The surface that the binder covered was a stretch of helices on Luminal-binding protein 3-like, from green plants (Viridiplantae). It ran from a lysine-rich end, across a band of asparagines, to a patch of aliphatic and aromatic side chains edged by more lysines. A 66-residue minibinder lay against it with two helices.

Target sequence: MVKEAEMFAEEDKKIKESINAKNRFENYVYNMKSTINDKDKLADKIESDDKEMMESALKEAMEWLDDNQKAEKEDFDEKLKELEQVCNPIIKKVYDKSGGARSPSESDDDDDNIHEL

Starting design: SNAPPAAASGAELVDRMMKAILDTRERLEDRAIEAGDDSPESRRRVNATFNRLWDPFIDFIVAAAQ

Backbone model:
């Protein structure tokens, strides 16, 4: 009896986590599309090749989302991480024209004094 | 580096701001789940909080890239 109630609570938590992961993924996609297509934001600040790369990744993400509305949290998180690895460096590049430690063969997605802002 | 040695570079600041904003969203969602709040209204509040952080961050990028 108690174990069954705990199993239902655990299942309910997993469903809520999946819904939130989906919402997080959707919001990132739409927010990034808005950011890179608004002339008052970054539409005219991103190199054309970088913008094509971002647009392609966002289009593929939206198509995947349309086909995977009931995916699990881990699936949404994996797709979001892939999308962030494309888009976040390009946002940073718009600011950092002198080229920080960015390299084609390296990821700078490691933690680095987060929560200091 | 063209920055003074003691100051963090602008690129490091941008990276920290972006990661902090994205992490803040995830933490708000985790807290909502722990509180049992999975309503559309809760998700709208999380989205609104994120946008209030993201929009000034983008404005900062735009101003710097002029």
């Amino acid at each position: 009896m108690v174990k069954e109630a705990e199993m239902f609570a655990e299942e309910d938590k997993k469903i809520k986590e999946s819904i939130n992961a989906k919402n997080r993924f959707e919001n990132y996609v739409y927010n990034m599309k808005s950011t890179i297509n608004d002339k008052d934001k970054l539409a005219d600040k991103i190199e054309s090749d970088d913008k094509e790369m971002m647009e392609s990744a966002l289009k593929e993400a939206m198509e995947w989302l349309d086909d995977n509305q009931k995916a699990e949290k881990e699936d949404f998180d994996e797709k979001l991480k892939e999308l962030e690895q494309v888009c976040n460096p390009i946002i940073k590049k718009v600011y950092d024209k002198s080229g920080g430690a960015r390299s084609p063969s390296e990821s700078d997605d490691d933690d680095d004094n987060i929560h200091e802002l | 580096s063209n920055a003074p040695p003691a100051a963090a570079s602008g690129a490091e600041l941008v990276d920290r701001m972006m990661k902090a904003i994205l992490d803040t969203r995830e933490r708000l969602e985790d807290r909502a789940i722990e509180a049992g709040d999975d309503s559309p209204e809760s998700r709208r509040r999380v989205n609104a909080t994120f946008n209030r952080l993201w929009d000034p961050f983008i404005d900062f990028i735009v101003a710097a890239a002029q």

All structures were computed, and the effect of each edit was judged from a prediction of the interface, with nothing measured.

The first trial put asparagine in place of the binder's Arg16, leucine in place of Ile33 and phenylalanine in place of Trp54, and computed binding went up. On the second helix, Phe54 gave up tryptophan's hydrogen bonds to target Asn31 and Thr35 but still rested against Asn31 and Met32. On the first, Leu33 kept target Lys16 and exchanged Glu17 and Asn20 for Lys13, while position 16 made no lasting contact. No edit could be credited alone, and all three entered the working design.

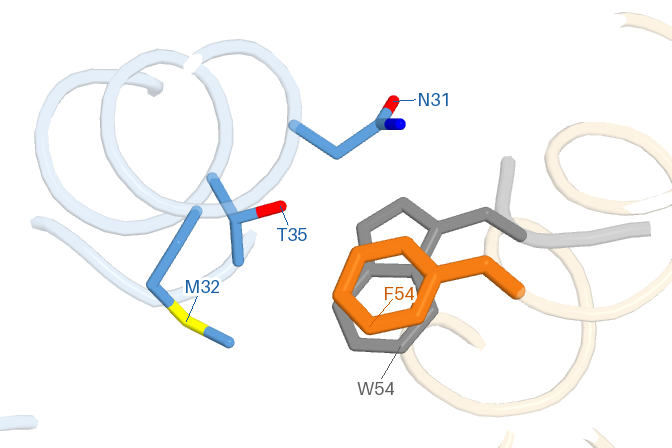
Phenylalanine (orange) in place of Trp54 (gray), with target Asn31, Met32 and Thr35 (blue). Here and below, any dashes link polar atoms that lie close in one sampled model; the description keeps to bonds found in a majority of the models.

Isoleucine in place of Val14, methionine in place of Asn47 and valine in place of Ile61 scored far below the working design. Val14 and Ile61 had both lain against target Tyr95, and Asn47 had hydrogen-bonded to target Asn23. The variant could not be placed reliably, so the cause remained open.

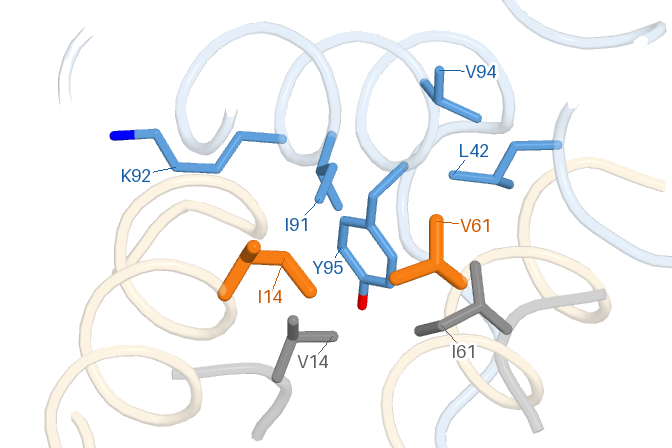
Valine in place of Ile61 and isoleucine in place of Val14, with target Ile91, Lys92, Val94 and Tyr95.

Glutamine in place of Glu29, threonine in place of Leu33 and phenylalanine in place of Ile61 were predicted to be very damaging. No dependable arrangement emerged. Neutral glutamine could not have kept Glu29's salt bridge to target Arg24, and a ring may have fitted poorly among target Ile91, Val94 and Tyr95.

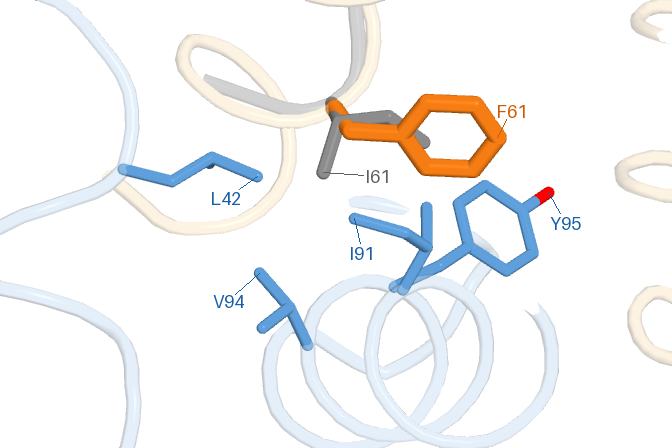
Phenylalanine in place of Ile61, with target Leu42, Ile91, Val94 and Tyr95.

With aspartate in place of Asn47 as the sole edit, computed binding fell steeply. The asparagine, on the second helix, had hydrogen-bonded to target Asn23 and leaned on Asn27, whereas aspartate only grazed Asn27. A carboxylate cannot donate a hydrogen bond as an amide can, which may have mattered in this setting.

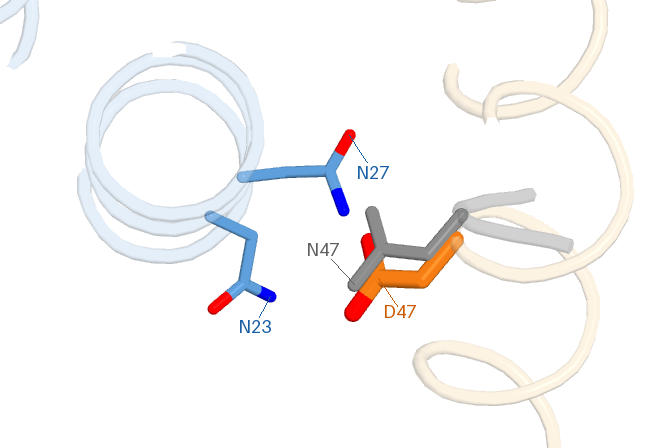
Aspartate in place of Asn47, with target Asn23 and Asn27.

The fifth trial combined serine in place of Ala6, lysine in place of Asp38 and leucine in place of Phe54, and was expected to reduce affinity greatly. Ala6 had held no steady contact, but Asp38 had paired with target Lys16, and Phe54 had covered target Asn31 and Met32. The latter two edits were the likelier causes, although the modelled complex was too uncertain to tell.

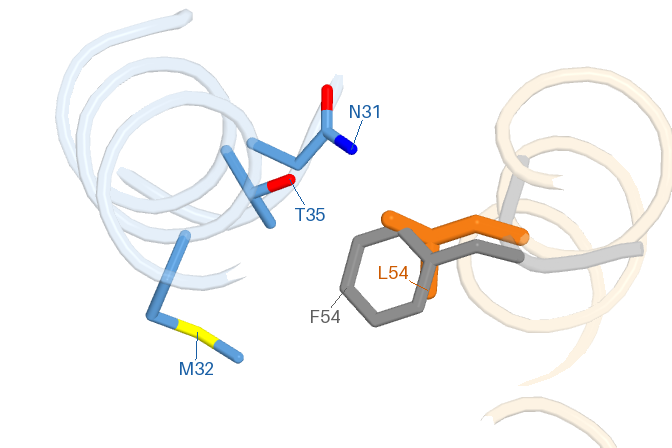
Leucine in place of Phe54, with target Asn31, Met32 and Thr35.

Valine in place of Arg25, on the first helix, was predicted to be helpful. Arginine had hydrogen-bonded to target Asn27 while lying against the likewise positive Arg24, and valine kept only the Arg24 contact. Along the same helix, binder Met18, Leu22 and Glu26 gained contact with target Tyr28, Leu80 and Arg24, respectively, though the second helix lost some contacts. Removing a long cation from beside another plausibly let the first helix settle better. Val25 joined the working design.

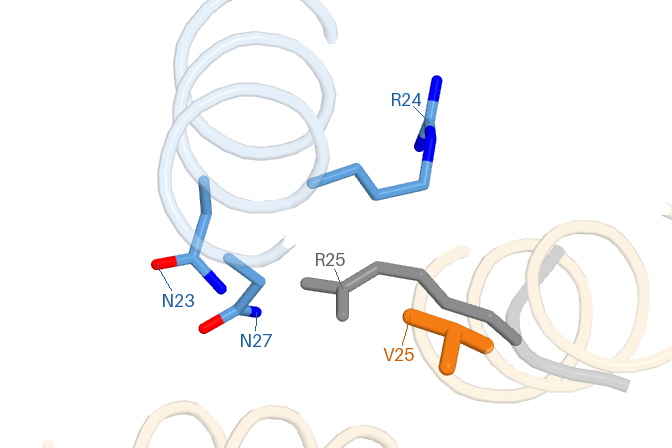
Valine in place of Arg25, with target Asn23, Arg24 and Asn27.

Glycine in place of Asn47, isoleucine in place of Phe50 and glutamate in place of Asp59 sent computed binding sharply down. Glycine lost the hydrogen bonds that Asn47 now made to target Asn23 and Asn27. Phe50 had spanned target Asn27, Tyr28 and Asn31, but isoleucine reached only Asn27, and Glu59 dropped a salt bridge to target Lys41. Any of these losses could have contributed.

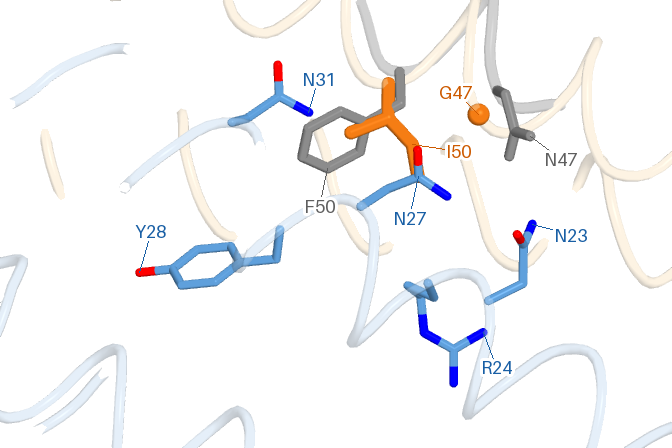
Isoleucine in place of Phe50 and glycine in place of Asn47, with target Asn23, Asn27, Tyr28 and Asn31.

Lysine in place of Asp38, this time alone, scored far below the working design. From the loop between the binder's helices, aspartate had formed a salt bridge with target Lys16. Lysine stayed close to the same partner, so attraction presumably turned into repulsion.

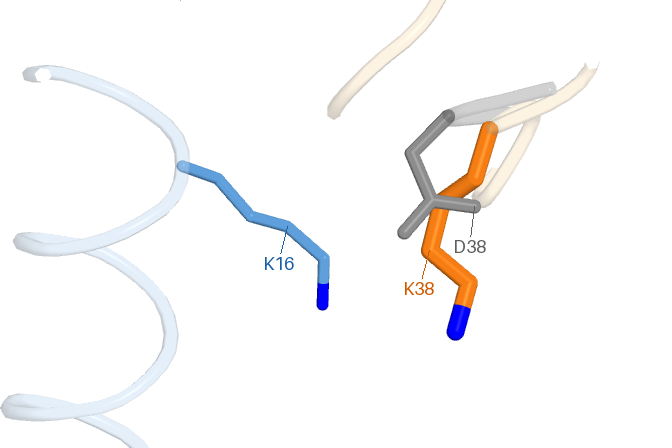
Lysine in place of Asp38, with target Lys16.

In the ninth trial, arginine in place of Leu22, methionine in place of Glu29 and methionine in place of Ala64 were predicted to be very harmful. Arg22 traded nonpolar contact with target Leu80 for a salt bridge to Glu84, Met29 lost the bridge to target Arg24, and Met64 kept alanine's contacts. The binder shifted, and its Val14, Asp15 and Met18 parted from target Tyr95, Lys92 and Tyr28. The new ion pair apparently could not make up for this displacement.

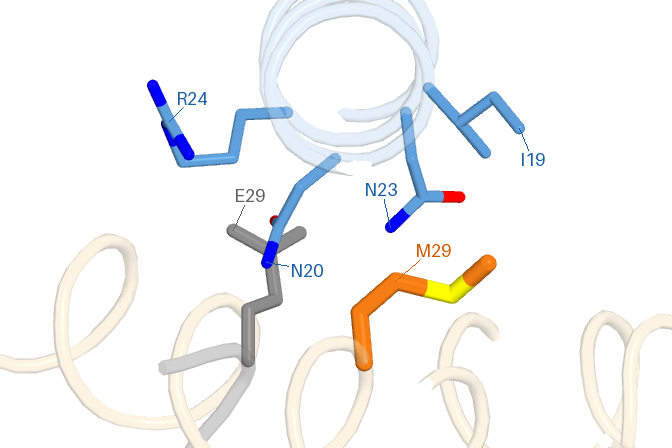
Methionine in place of Glu29, with target Asn20, Asn23 and Arg24.

Valine in place of Leu33, leucine in place of Phe50 and alanine in place of Val62 lowered computed binding a great deal. Val33 no longer reached target Lys16 and Glu17, and Ala62 touched target Lys45 instead of Lys41. Leu50, like isoleucine earlier, held target Asn27 but lost Tyr28 and Asn31, suggesting that it took a broad ring to span them.

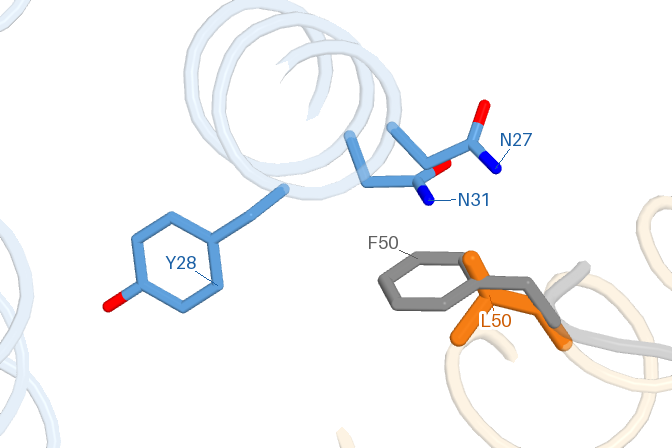
Leucine in place of Phe50, with target Asn27, Tyr28 and Asn31.

Tyrosine in place of Asn47, isoleucine in place of Phe50 and valine in place of Gln66 were expected to reduce affinity severely. The terminal Gln66 had merely brushed target Lys45, so the two edits facing the target's asparagines were the stronger suspects. No trustworthy structure was obtained to check this.

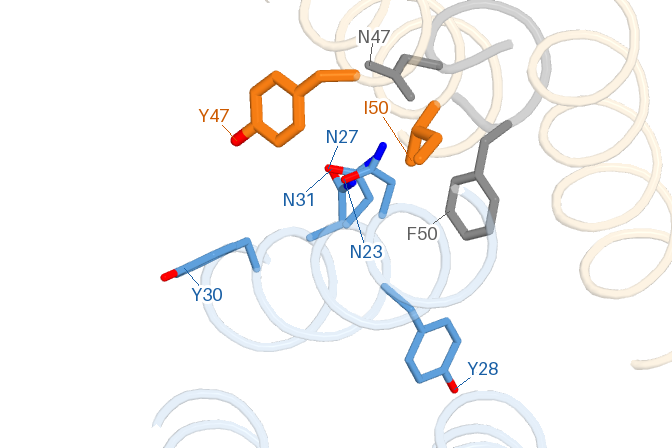
Isoleucine in place of Phe50 and tyrosine in place of Asn47, with target Asn23, Asn27, Tyr28 and Asn31.

The twelfth trial, with asparagine in place of Val25, alanine in place of Asn47 and tyrosine in place of Phe50, scored far below the working design. Asn25 hardly met target Arg24, and Ala47 had no side-chain hydrogen bonds to offer. Tyr50 kept target Asn27 and Tyr28 but lost Asn31. The effect of its added hydroxyl could not be separated from the other changes.

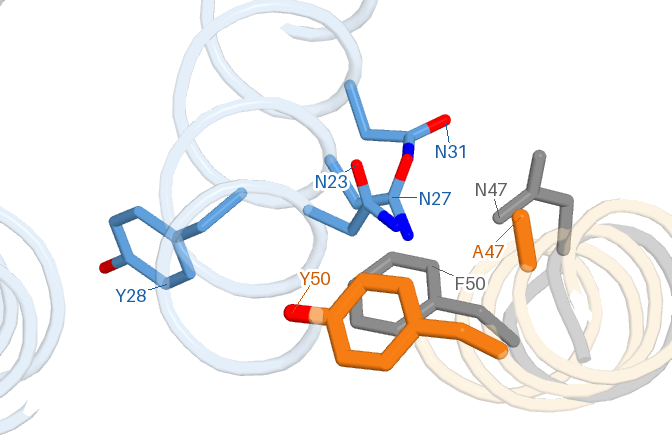
Tyrosine in place of Phe50 and alanine in place of Asn47, with target Asn23, Asn27, Tyr28 and Asn31.

Glutamine in place of Leu28, aspartate in place of Asn47 and tyrosine in place of Phe57 were predicted to be advantageous, and all three passed into the working design. Binder position 28 made no lasting contact before or after, Tyr57 only skimmed target Asn88 and Ile91, and Asp47 kept the hydrogen bond to target Asn27 while losing that to Asn23. These contacts did not explain the gain. The same aspartate had scored very poorly when the binder still carried Arg25, so either its effect depended on its surroundings or its companion edits outweighed it.

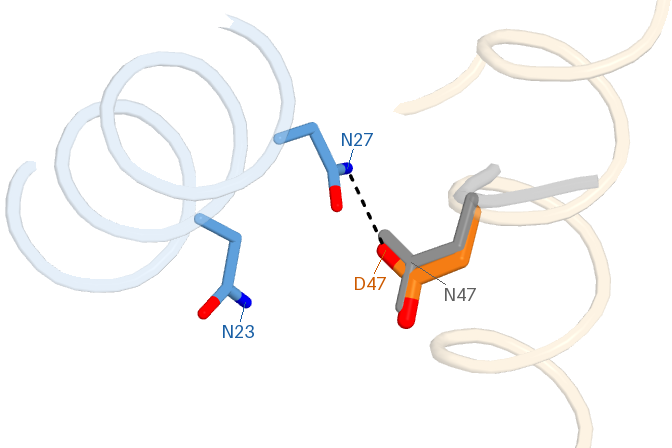
Aspartate in place of Asn47, beside target Asn23 and Asn27.

With isoleucine in place of Glu29, glutamine in place of Phe50 and tyrosine in place of Phe60, computed binding dropped greatly. The edits removed the charge paired with target Arg24 and the ring against target Tyr28, and altered the ring beside target Tyr95. The binder's position became too uncertain for new contacts to be read.

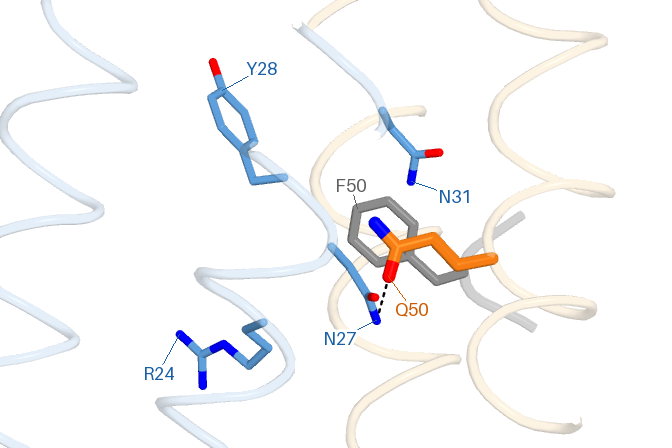
Glutamine in place of Phe50, with target Arg24, Asn27, Tyr28 and Asn31.

Phenylalanine in place of Leu33, phenylalanine in place of Asn51 and methionine in place of Phe54 were predicted to be harmful. Phe33 kept target Lys13 and Lys16 but lost Glu17. Phe51 lay against target Asn27 and Asn31 without the former hydrogen bond to Asn31, and Met54 missed target Met32. Each edit gave something up, so the cost may have been shared.

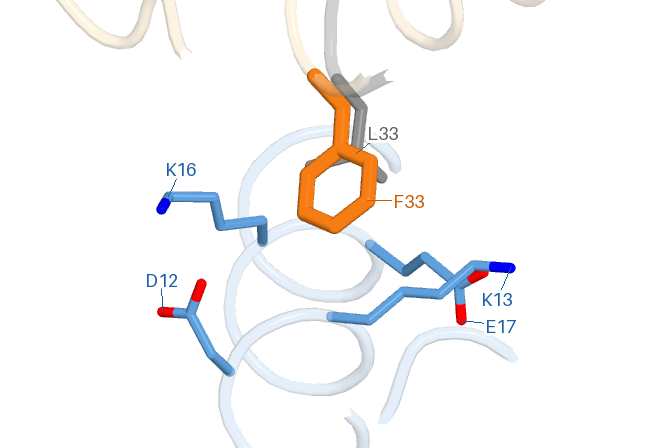
Phenylalanine in place of Leu33, with target Lys13, Lys16 and Glu17.

Histidine in place of Phe54 was expected to reduce affinity sharply. Its smaller, more polar ring stayed on target Asn31 but lost Met32. Together with the methionine variant, this suggested that nonpolar contact with Met32 was an important part of what phenylalanine supplied.

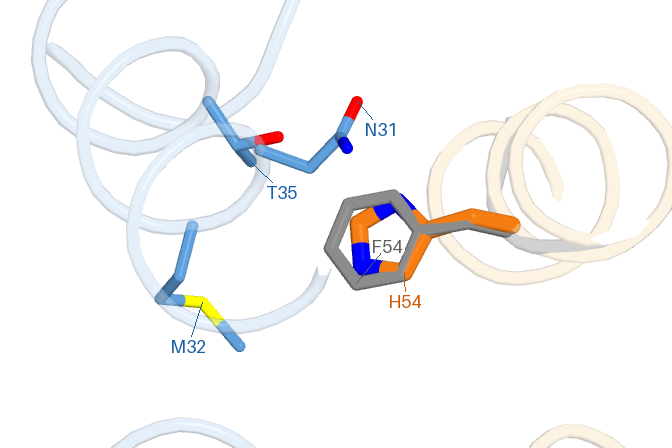
Histidine in place of Phe54, with target Asn31, Met32 and Thr35.

Alanine in place of Val14, on the first helix, scored below the working design. Valine had nestled among target Ile91, Lys92 and Tyr95. Alanine held none of them steadily, probably because a lone methyl group was too short.

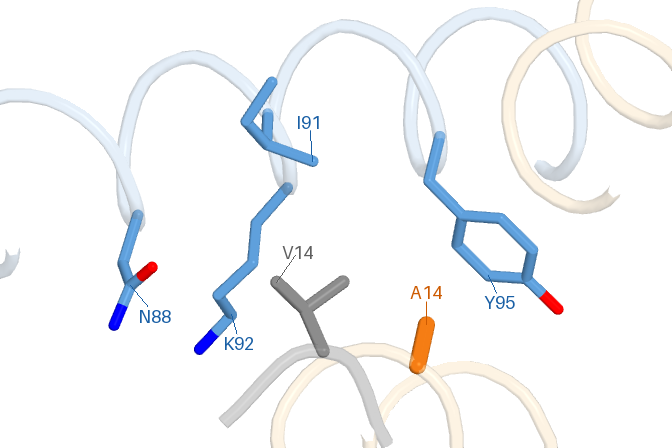
Alanine in place of Val14, with target Ile91, Lys92 and Tyr95.

The best design was therefore that of the thirteenth trial, carrying Asn16, Val25, Gln28, Leu33, Asp47, Phe54 and Tyr57. Its computed binding stood far above that of the starting design, and its interface was predicted with confidence.

Final design: SNAPPAAASGAELVDNMMKAILDTVERQEDRALEAGDDSPESRRRVDATFNRLFDPYIDFIVAAAQ

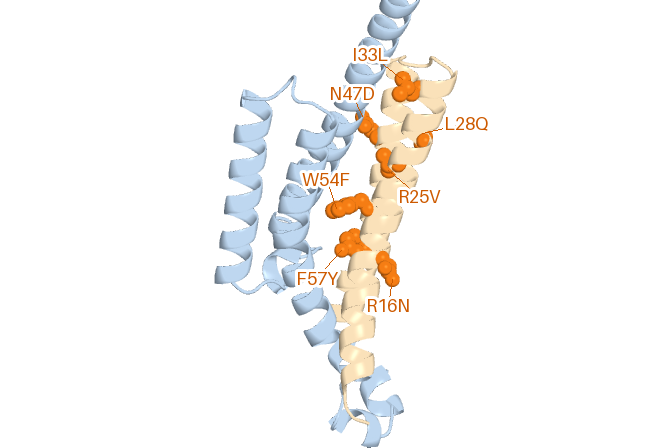
The final complex, with the target pale blue, the binder pale orange and the side chains that differ from the start as orange spheres.

At the centre of this surface, the predictions favored phenylalanines at binder positions 50 and 54, the first across target Asn27, Tyr28 and Asn31 and the second reaching Met32. Beside them, compact polar side chains at 47 and 51 hydrogen-bonded to the target's asparagines. Toward the basic end they favored acidic partners, binder Asp38 for target Lys16 and, less certainly, binder Glu29 for target Arg24, along with a small nonpolar residue at 25 and leucine at 33. At the other end, the binder's branched Val14 and Ile61 covered the patch around target Ile91 and Tyr95.

Single edits argued against positive charge at binder positions 25 and 38, histidine at 54 and alanine at 14, while aspartate at 47 appeared in both a large predicted loss and a gain. Replacing the binder's Leu22, Glu29, Phe50, Asn51 or Ile61 also went with weaker computed binding, though these were only ever changed alongside other residues.